# Side-chain changes in a minibinder against a bacterial Sel1 repeat protein

The target is a bacterial Sel1 repeat family protein with the sequence: MTPEQFGKQEALPAGTPPSLAAMWHDKQNDWKAAHEAAQDDDSRDGAWVHAYLHRKEGDIGNAHYWYARAGKEPYAGSLDEEWCSITAVLLNR

The starting minibinder has the sequence: MNKEEFKKIVEEVRKSNEEELEEILDEIDDDFIDFMIFLLENADPGEIKSLFPGSTEPPISLLLFFIYQKLVERLKKGEIPIEAVEIIEELFFH

Folding the sequences together gives this model.
């Protein structure tokens, strides 16, 4: 499944990991639901998605904190490129 | 360092642009960080938050991340308890 196909799904399957659910909610333009799902995930993947969401909203200091917690460098590309990049990785878990 | 001197530096950060912020952060010394540690160990959460207006956006959020990095360095050296780091995380990084 590609990130594009994932983002076009009309609903999330039962058992979708919280980090993937956050990316789907963000694609639906529901930042609040995305952020809540990322907060519920204590893993490095949850922290990674959390960082992206704070970068998207402009809270760059918070984004840097969450990138560090995820073991990732802050993303330098567009928000759309980051969404696709993260989603592709999470779909291959 | 005292509270008024601390607040003045935070206000200089609040008013700064990107280039000015870099200069201010380069000048931040151990006295500033020691005072922050004192606050984290002794002041109530509401007082600490009130010292960082605009904490959810640059330049203040970048100052808080810089402080966080300095606290992690001190923690790794065994110079502060983990509780000080946990407090700044709970107050500003969620």
């Amino acid at each position: 499944m590609t990130p594009e196909q994932f983002g076009k799904q009309e609903a999330l399957p039962a058992g979708t990991p919280p980090s993937l659910a956050a990316m789907w909610h963000d694609k639906q333009n529901d930042w609040k639901a995305a952020h809540e799902a990322a907060q519920d995930d204590d893993s490095r993947d949850g922290a990674w998605v959390h960082a992206y969401l704070h970068r998207k909203e402009g809270d760059i200091g918070n984004a840097h904190y969450w990138y560090a917690r995820a073991g990732k460098e802050p993303y330098a590309g567009s928000l759309d490129e980051e969404w696709c990049s993260i989603t592709a990785v999470l779909l291959n878990r | 360092m005292n509270k008024e001197e601390f607040k003045k530096i935070v206000e200089e950060v609040r008013k700064s642009n990107e280039e000015e912020l870099e200069e201010i952060l380069d000048e931040i010394d151990d006295d500033f960080i020691d005072f922050m540690i004192f606050l984290l160990e002794n002041a109530d959460p509401g007082e600490i938050k009130s010292l960082f207006p605009g904490s959810t956006e640059p330049p203040i959020s970048l100052l808080l991340f810089f402080i966080y990095q300095k606290l992690v360095e001190r923690l790794k050296k065994g110079e502060i308890p983990i509780e000080a780091v946990e407090i700044i995380e709970e107050l500003f990084f969620h």

All structures and effects on binding come from a model that predicts and scores interfaces, not from measurement.

## Helix 5 and its neighbouring loops

The first variant introduces Thr56Ser and Tyr68Thr into the starting design, which serves as the template, and predicted binding is reduced. In the template, loop residue Thr56 only grazes target Asp59, whereas Tyr68, on helix 5, rests against target Tyr65. Threonine may be too short to replace that ring, although the two changes cannot be separated here.

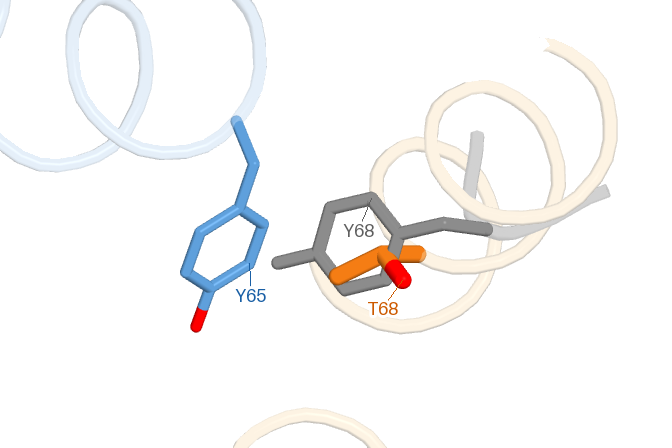
Tyr68Thr beside target Tyr65, with the old side chain in gray, the new one in orange and the target in blue. Each close-up shows one of several predicted models, with close polar atoms joined by dashes; the text follows the consensus of the predictions, so the two can differ.

Glu57Asn together with Phe65Arg is predicted to destabilize the complex. Binder Glu57 lies in a loop without a lasting partner, but Phe65, on helix 5, lies against target His64 and Tyr65. The variant cannot be placed reliably on the target, perhaps because a flexible, charged arginine suits this aromatic surface poorly.

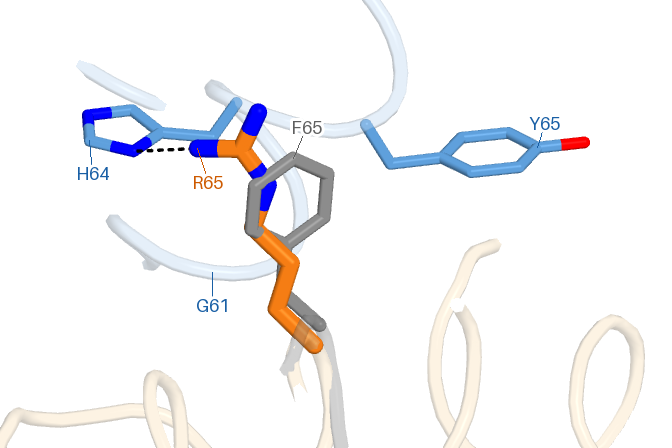
Phe65Arg with target Gly61, His64 and Tyr65.

The variant carrying Pro58Glu and Phe65Ser is inferior by the score. Binder Pro58, on helix 5, makes a nonpolar contact with target Ile60, so both changes put polar groups where the template uses hydrophobic packing. Either could account for the lack of a well-defined complex.

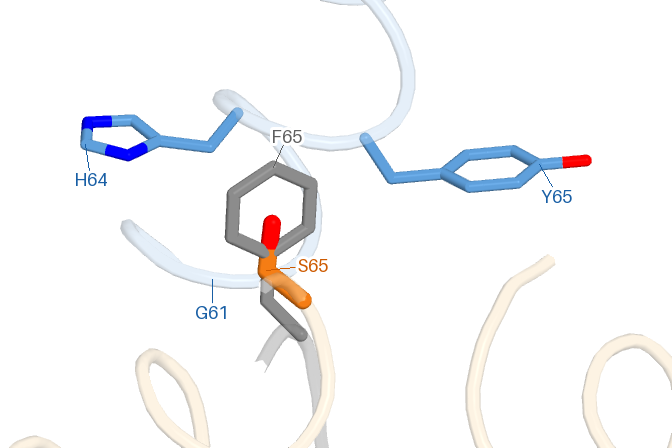
Phe65Ser with target Gly61, His64 and Tyr65.

With Leu62Asn and His94Ser, predicted affinity is lower. In the template, Leu62 of helix 5 brushes target Ile60, Gly61 and His64, while the C-terminal His94 hydrogen-bonds through its backbone to target His35 and Gln39. The new contacts are uncertain, but backbone bonds need not depend on the side chain, and a polar amide beside target Ile60 could be costly.

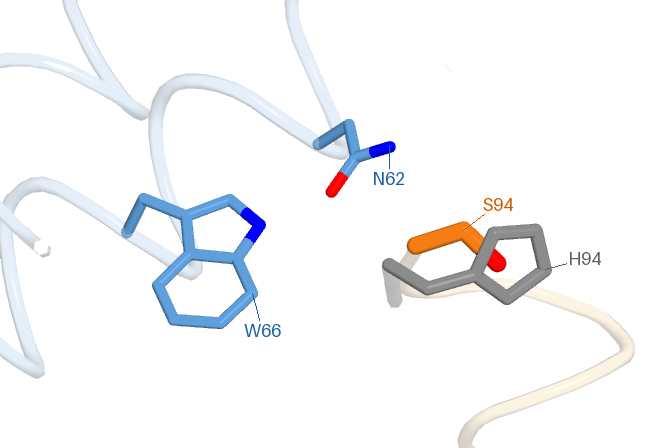
His94Ser with target Asn62 and Trp66.

Combining Phe65Leu with Phe93Tyr reduces predicted binding. Phe93, in the binder's terminal loop, covers target Gly61, Asn62 and Tyr65. Both changes are conservative: leucine remains hydrophobic without the flat ring, and tyrosine keeps the ring while adding a hydroxyl. Even so, no dependable arrangement emerges to show which matters.

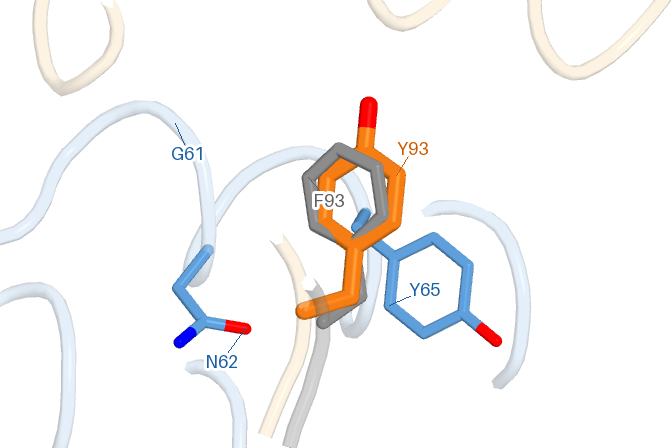
Phe93Tyr with target Gly61, Asn62 and Tyr65.

Pro58Leu and Phe65Thr give a variant that scores below the template. Leucine could in principle preserve the proline's nonpolar contact with target Ile60, but the small, branched threonine is unlikely to span target His64 and Tyr65 as phenylalanine does. This reading rests on chemistry, since the variant's position is unresolved.

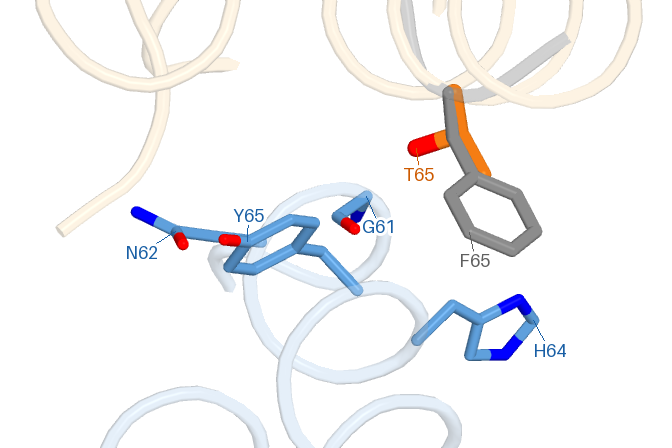
Phe65Thr, superimposed on the template's pose, with target Gly61, Asn62, His64 and Tyr65.

The pairing of Ser61Asn with Phe93Trp is predicted to destabilize the complex. Binder Ser61, on helix 5, hydrogen-bonds to the backbone of target Gly61, a residue that binder Phe93 also contacts. Glycine lets a partner approach closely, so enlarging both side chains may crowd this spot, though the model offers no firm geometry.

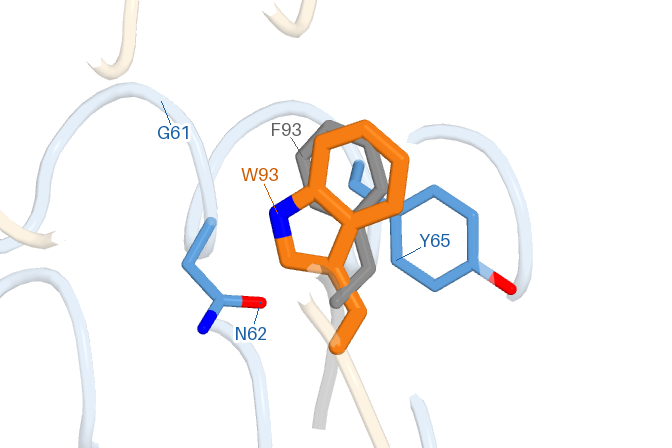
Phe93Trp, superimposed on the template's pose, with target Gly61, Asn62 and Tyr65.

When Phe65Lys accompanies His94Thr, predicted affinity falls. Lysine brings a charge to the surface of target His64 and Tyr65 formerly covered by a ring, whereas threonine could still offer the terminal backbone to target His35 and Gln39. The lost ring is the likelier cause, but the variant has no reliable contacts to confirm it.

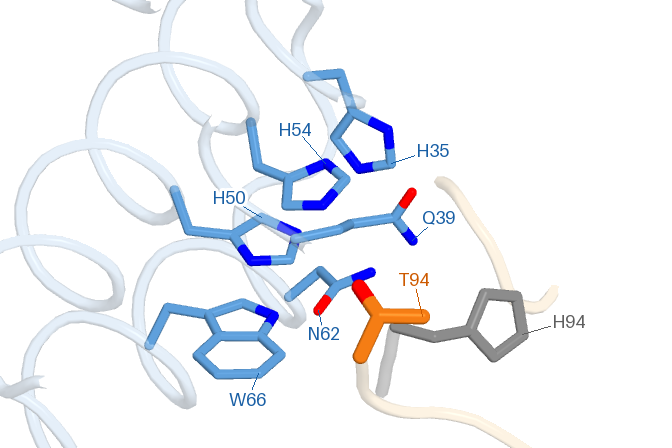
His94Thr, superimposed on the template's pose, with target His35, Gln39, His50, His54, Asn62 and Trp66.

Thr56Arg with Phe93Leu is inferior by the score. An arginine at binder position 56 might be expected to pair with nearby target Asp59, yet no settled complex appears. The long side chain may fit the loop poorly, or leucine may cover target Gly61, Asn62 and Tyr65 less well than phenylalanine.

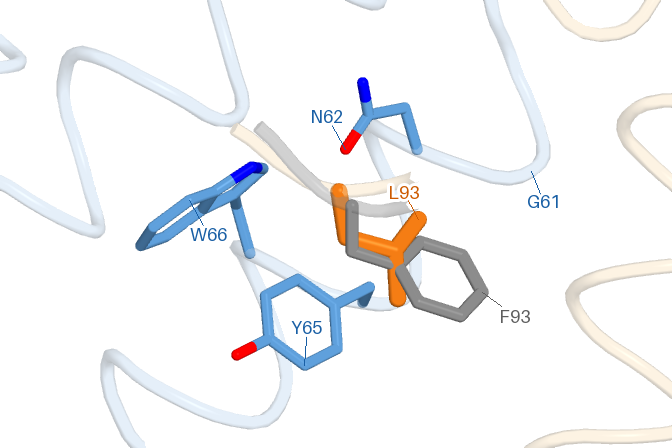
Phe93Leu with target Gly61, Asn62, Tyr65 and Trp66.

Thr56Ser and His94Ser together leave predicted binding essentially unchanged, and the template is retained. Binder Ser56 grazes target Asp59 as threonine does. The backbone of Ser94 keeps the bonds to target His35 and Gln39 and also reaches His50, while binder Phe65 gains contact with target Gly61, all without evident benefit. Tolerance of these serines suggests that Tyr68Thr and Leu62Asn lie behind the losses in their respective variants.

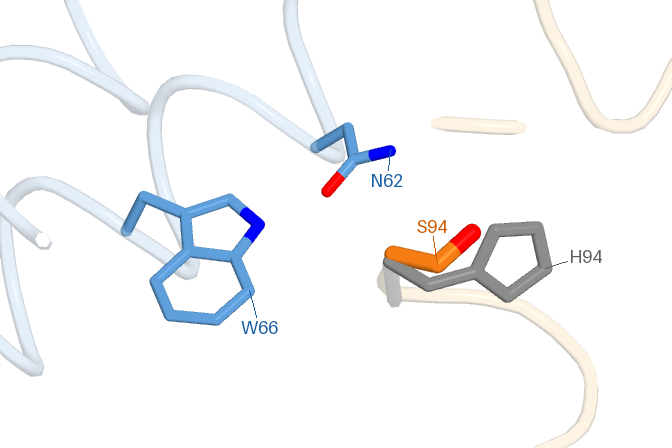
His94Ser with target Asn62 and Trp66.

For Thr56Asp with Phe65Leu, predicted affinity is lower. Aspartate places a negative charge near target Asp59, and leucine removes the aromatic face presented to target His64 and Tyr65. The binding mode is undefined, but both variants containing Phe65Leu fare poorly, which hints that hydrophobicity alone is insufficient there.

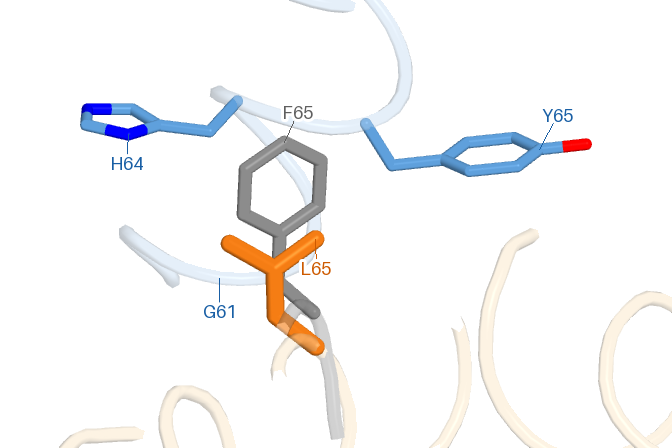
Phe65Leu with target Gly61, His64 and Tyr65.

## The chain termini and the edge of the interface

Lys3Pro and His94Thr are predicted to stabilize the complex greatly, and this variant becomes the template. Binder position 3, in helix 1, has no persistent target contact before or after. The Thr94 backbone bonds to target His50 as well as His35 and Gln39, and binder Phe65 extends onto target Gly61. The same additions accompany Ser94 without any gain, so the contacts do not explain the result. Branched threonine may restrain the terminus, or proline may favor the start of helix 1, but neither change is tested alone.

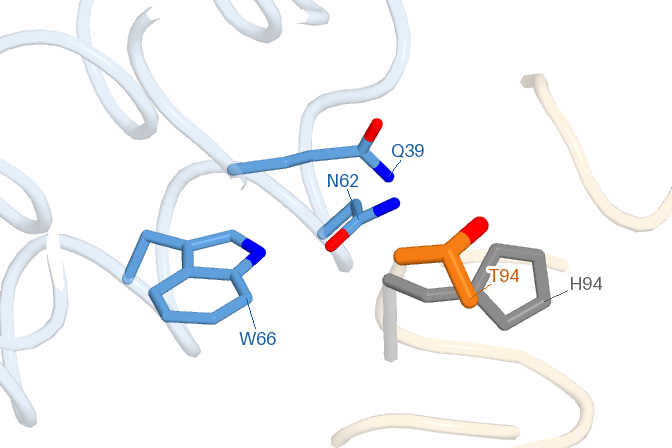
His94Thr with target Gln39, Asn62 and Trp66.

On this template, Thr56Arg and Phe93Gln sharply reduce predicted binding. Binder Thr56 only skims target Gly58 and Asp59, while Phe93 sits against target Asn62 and Tyr65. Flexible, polar glutamine plausibly loses that packing, and no clear docking remains. However, both variants lacking a ring at position 93 also contain Thr56Arg, so the arginine cannot be excluded as the cause.

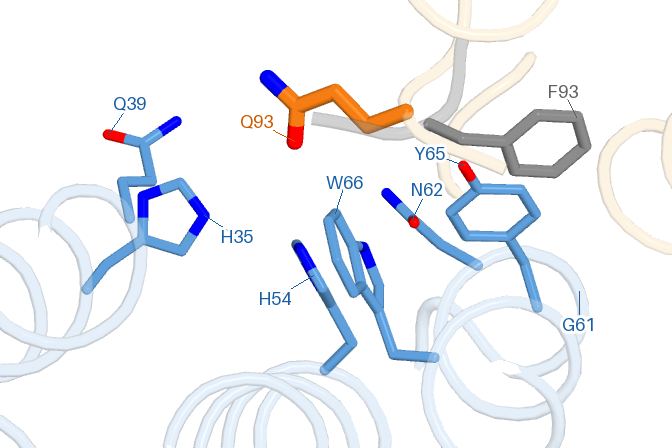
Phe93Gln, superimposed on the template's pose, with target residues including Gly61, Asn62, Tyr65 and Trp66.

The variant with Ser61Gly and Phe93Tyr is about level with the template by the score and is not carried forward. Binder Tyr93 lies on target Asn62 and Tyr65 just as phenylalanine does, consistent with the ring being what counts. The new glycine gives up serine's hydrogen bond and only brushes target Gly61. Packing is also lost between binder Pro58 and target Ile60, and between binder Phe65 and target Gly61, while binder Thr56 settles against target Asp59, possibly in compensation.

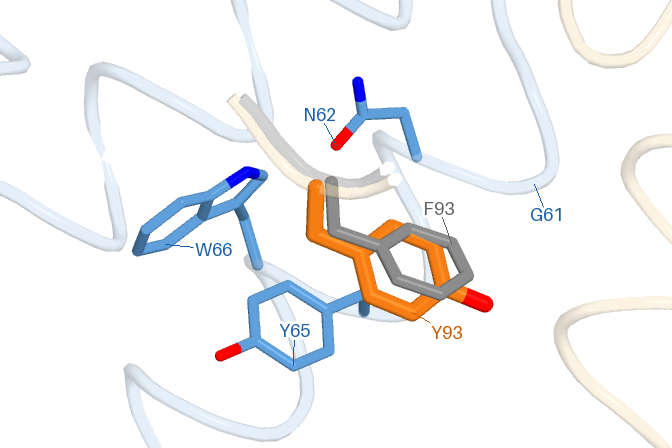
Phe93Tyr with target Gly61, Asn62, Tyr65 and Trp66.

With Pro58Ala and Thr94Val, predicted affinity is higher, and both changes enter the template. Binder Ala58 relinquishes proline's contact with target Ile60 and lightly touches target Gly58. Binder Ser61 meanwhile gains hydrogen bonds to target Asp59 and the backbone of target Ile60, perhaps because removing the proline lets helix 5 reseat. The Val94 backbone keeps the bond to target His35 and exchanges target Gln39 and His50 for His54. Valine has threonine's branched shape without its hydroxyl, which therefore seems dispensable, although the gain belongs to the pair of changes.

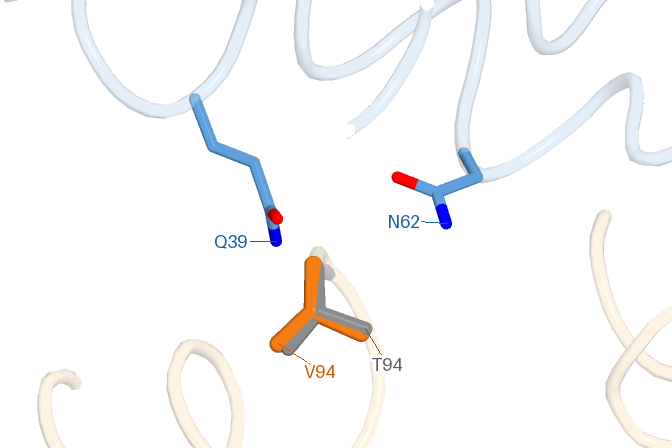
Thr94Val with target Gln39 and Asn62.

## Polar contacts of helices 6 and 5

Glu89Trp and Phe92Ser, both in helix 6, are predicted to destabilize the complex severely. In the template, Glu89 both hydrogen-bonds to and lies against target Tyr65, and the Phe92 backbone bonds to target Asn62. Bulky tryptophan cannot accept a hydrogen bond as a carboxylate does, and serine may weaken the helix end that positions that backbone. Either could explain why the variant finds no convincing placement.

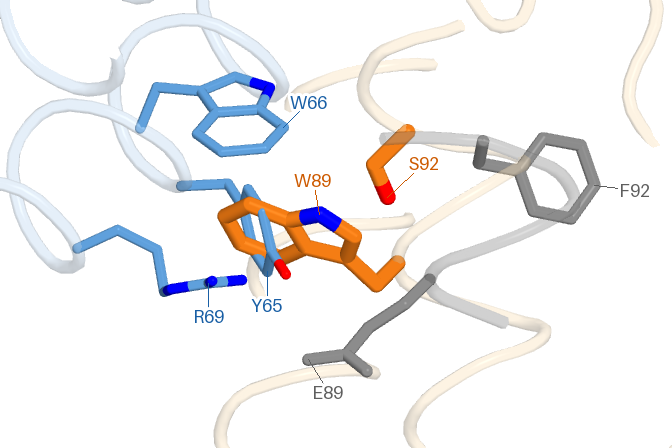
Glu89Trp and Phe92Ser, superimposed on the template's pose, with target Tyr65, Trp66 and Arg69.

Introducing Thr56His and Ser61Leu makes predicted affinity far lower. Binder Thr56 is marginal to target Gly58 and Asp59, but Ser61 now bonds to target Asp59 and the backbone of target Ile60 and Gly61. A leucine side chain can make none of these bonds and needs more room, making it the more probable cause, though the new contacts cannot be established.

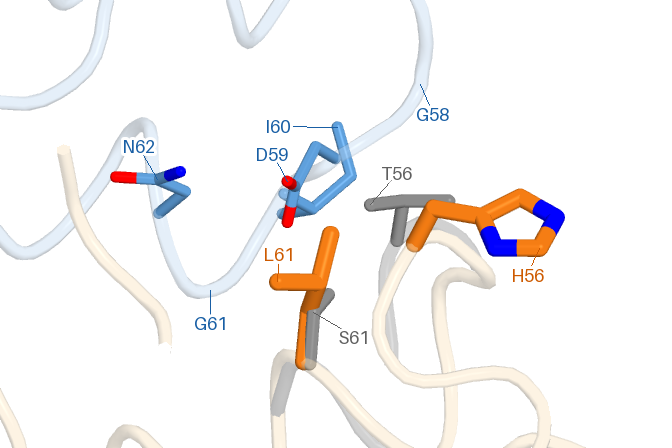
Ser61Leu and Thr56His, superimposed on the template's pose, with target Gly58, Asp59, Ile60, Gly61 and Asn62.

Ser55Ala with Ser61Tyr is markedly inferior by the score. Binder Ser55, in the loop before helix 5, has only a glancing contact with target Asp59. Tyrosine retains a hydroxyl at position 61 but holds it at the end of a large ring, probably too far out to reproduce serine's bonds. The model again settles on no arrangement, as would be expected from crowding against the target backbone.

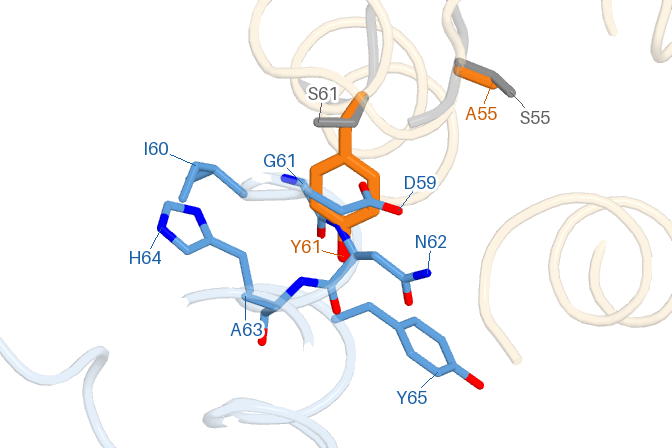
Ser61Tyr and Ser55Ala, superimposed on the template's pose, with target Asp59 through Tyr65.

## The interface as a whole

The best design carries Lys3Pro, Pro58Ala and His94Val relative to the start, and its predicted binding is greatly improved, with a confidently modelled interface. Its sequence is: MNPEEFKKIVEEVRKSNEEELEEILDEIDDDFIDFMIFLLENADPGEIKSLFPGSTEAPISLLLFFIYQKLVERLKKGEIPIEAVEIIEELFFV

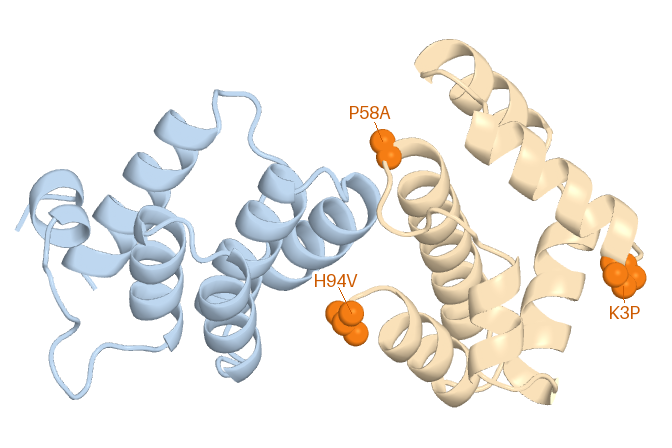
The final complex, with the target in pale blue, the binder in pale orange and side chains that differ from the start as orange spheres.

The predictions favor a binder that surrounds target Tyr65 with aromatic side chains. Binder Phe65, Tyr68 and Phe93 all lie against it, with Phe65 also covering target Gly61 and His64, and Phe93 target Asn62. Every variant that removes one of these rings scores lower, albeit always with a second change, while tyrosine can be accommodated at position 93. Binder Glu89 adds a hydrogen bond to the same target tyrosine, and binder Leu62 supplies nonpolar packing against target Ile60.

At binder position 61, the predictions favor a small residue. Serine bonds to target Asp59 and the adjoining backbone, glycine is tolerated in an earlier template, and variants with asparagine, leucine or tyrosine all lose ground. Binder positions 92 and 94 hydrogen-bond through their backbones, the former to target Asn62 and the latter to target His35 and His54. The highest-scoring designs end in a compact, branched residue: threonine alongside Pro3 or, better, valine alongside Pro3 and Ala58. The changes to avoid, by these predictions, are bulk at position 61, a polar replacement for Leu62, loss of the rings at 65, 68 and 93, and joint replacement of Glu89 and Phe92.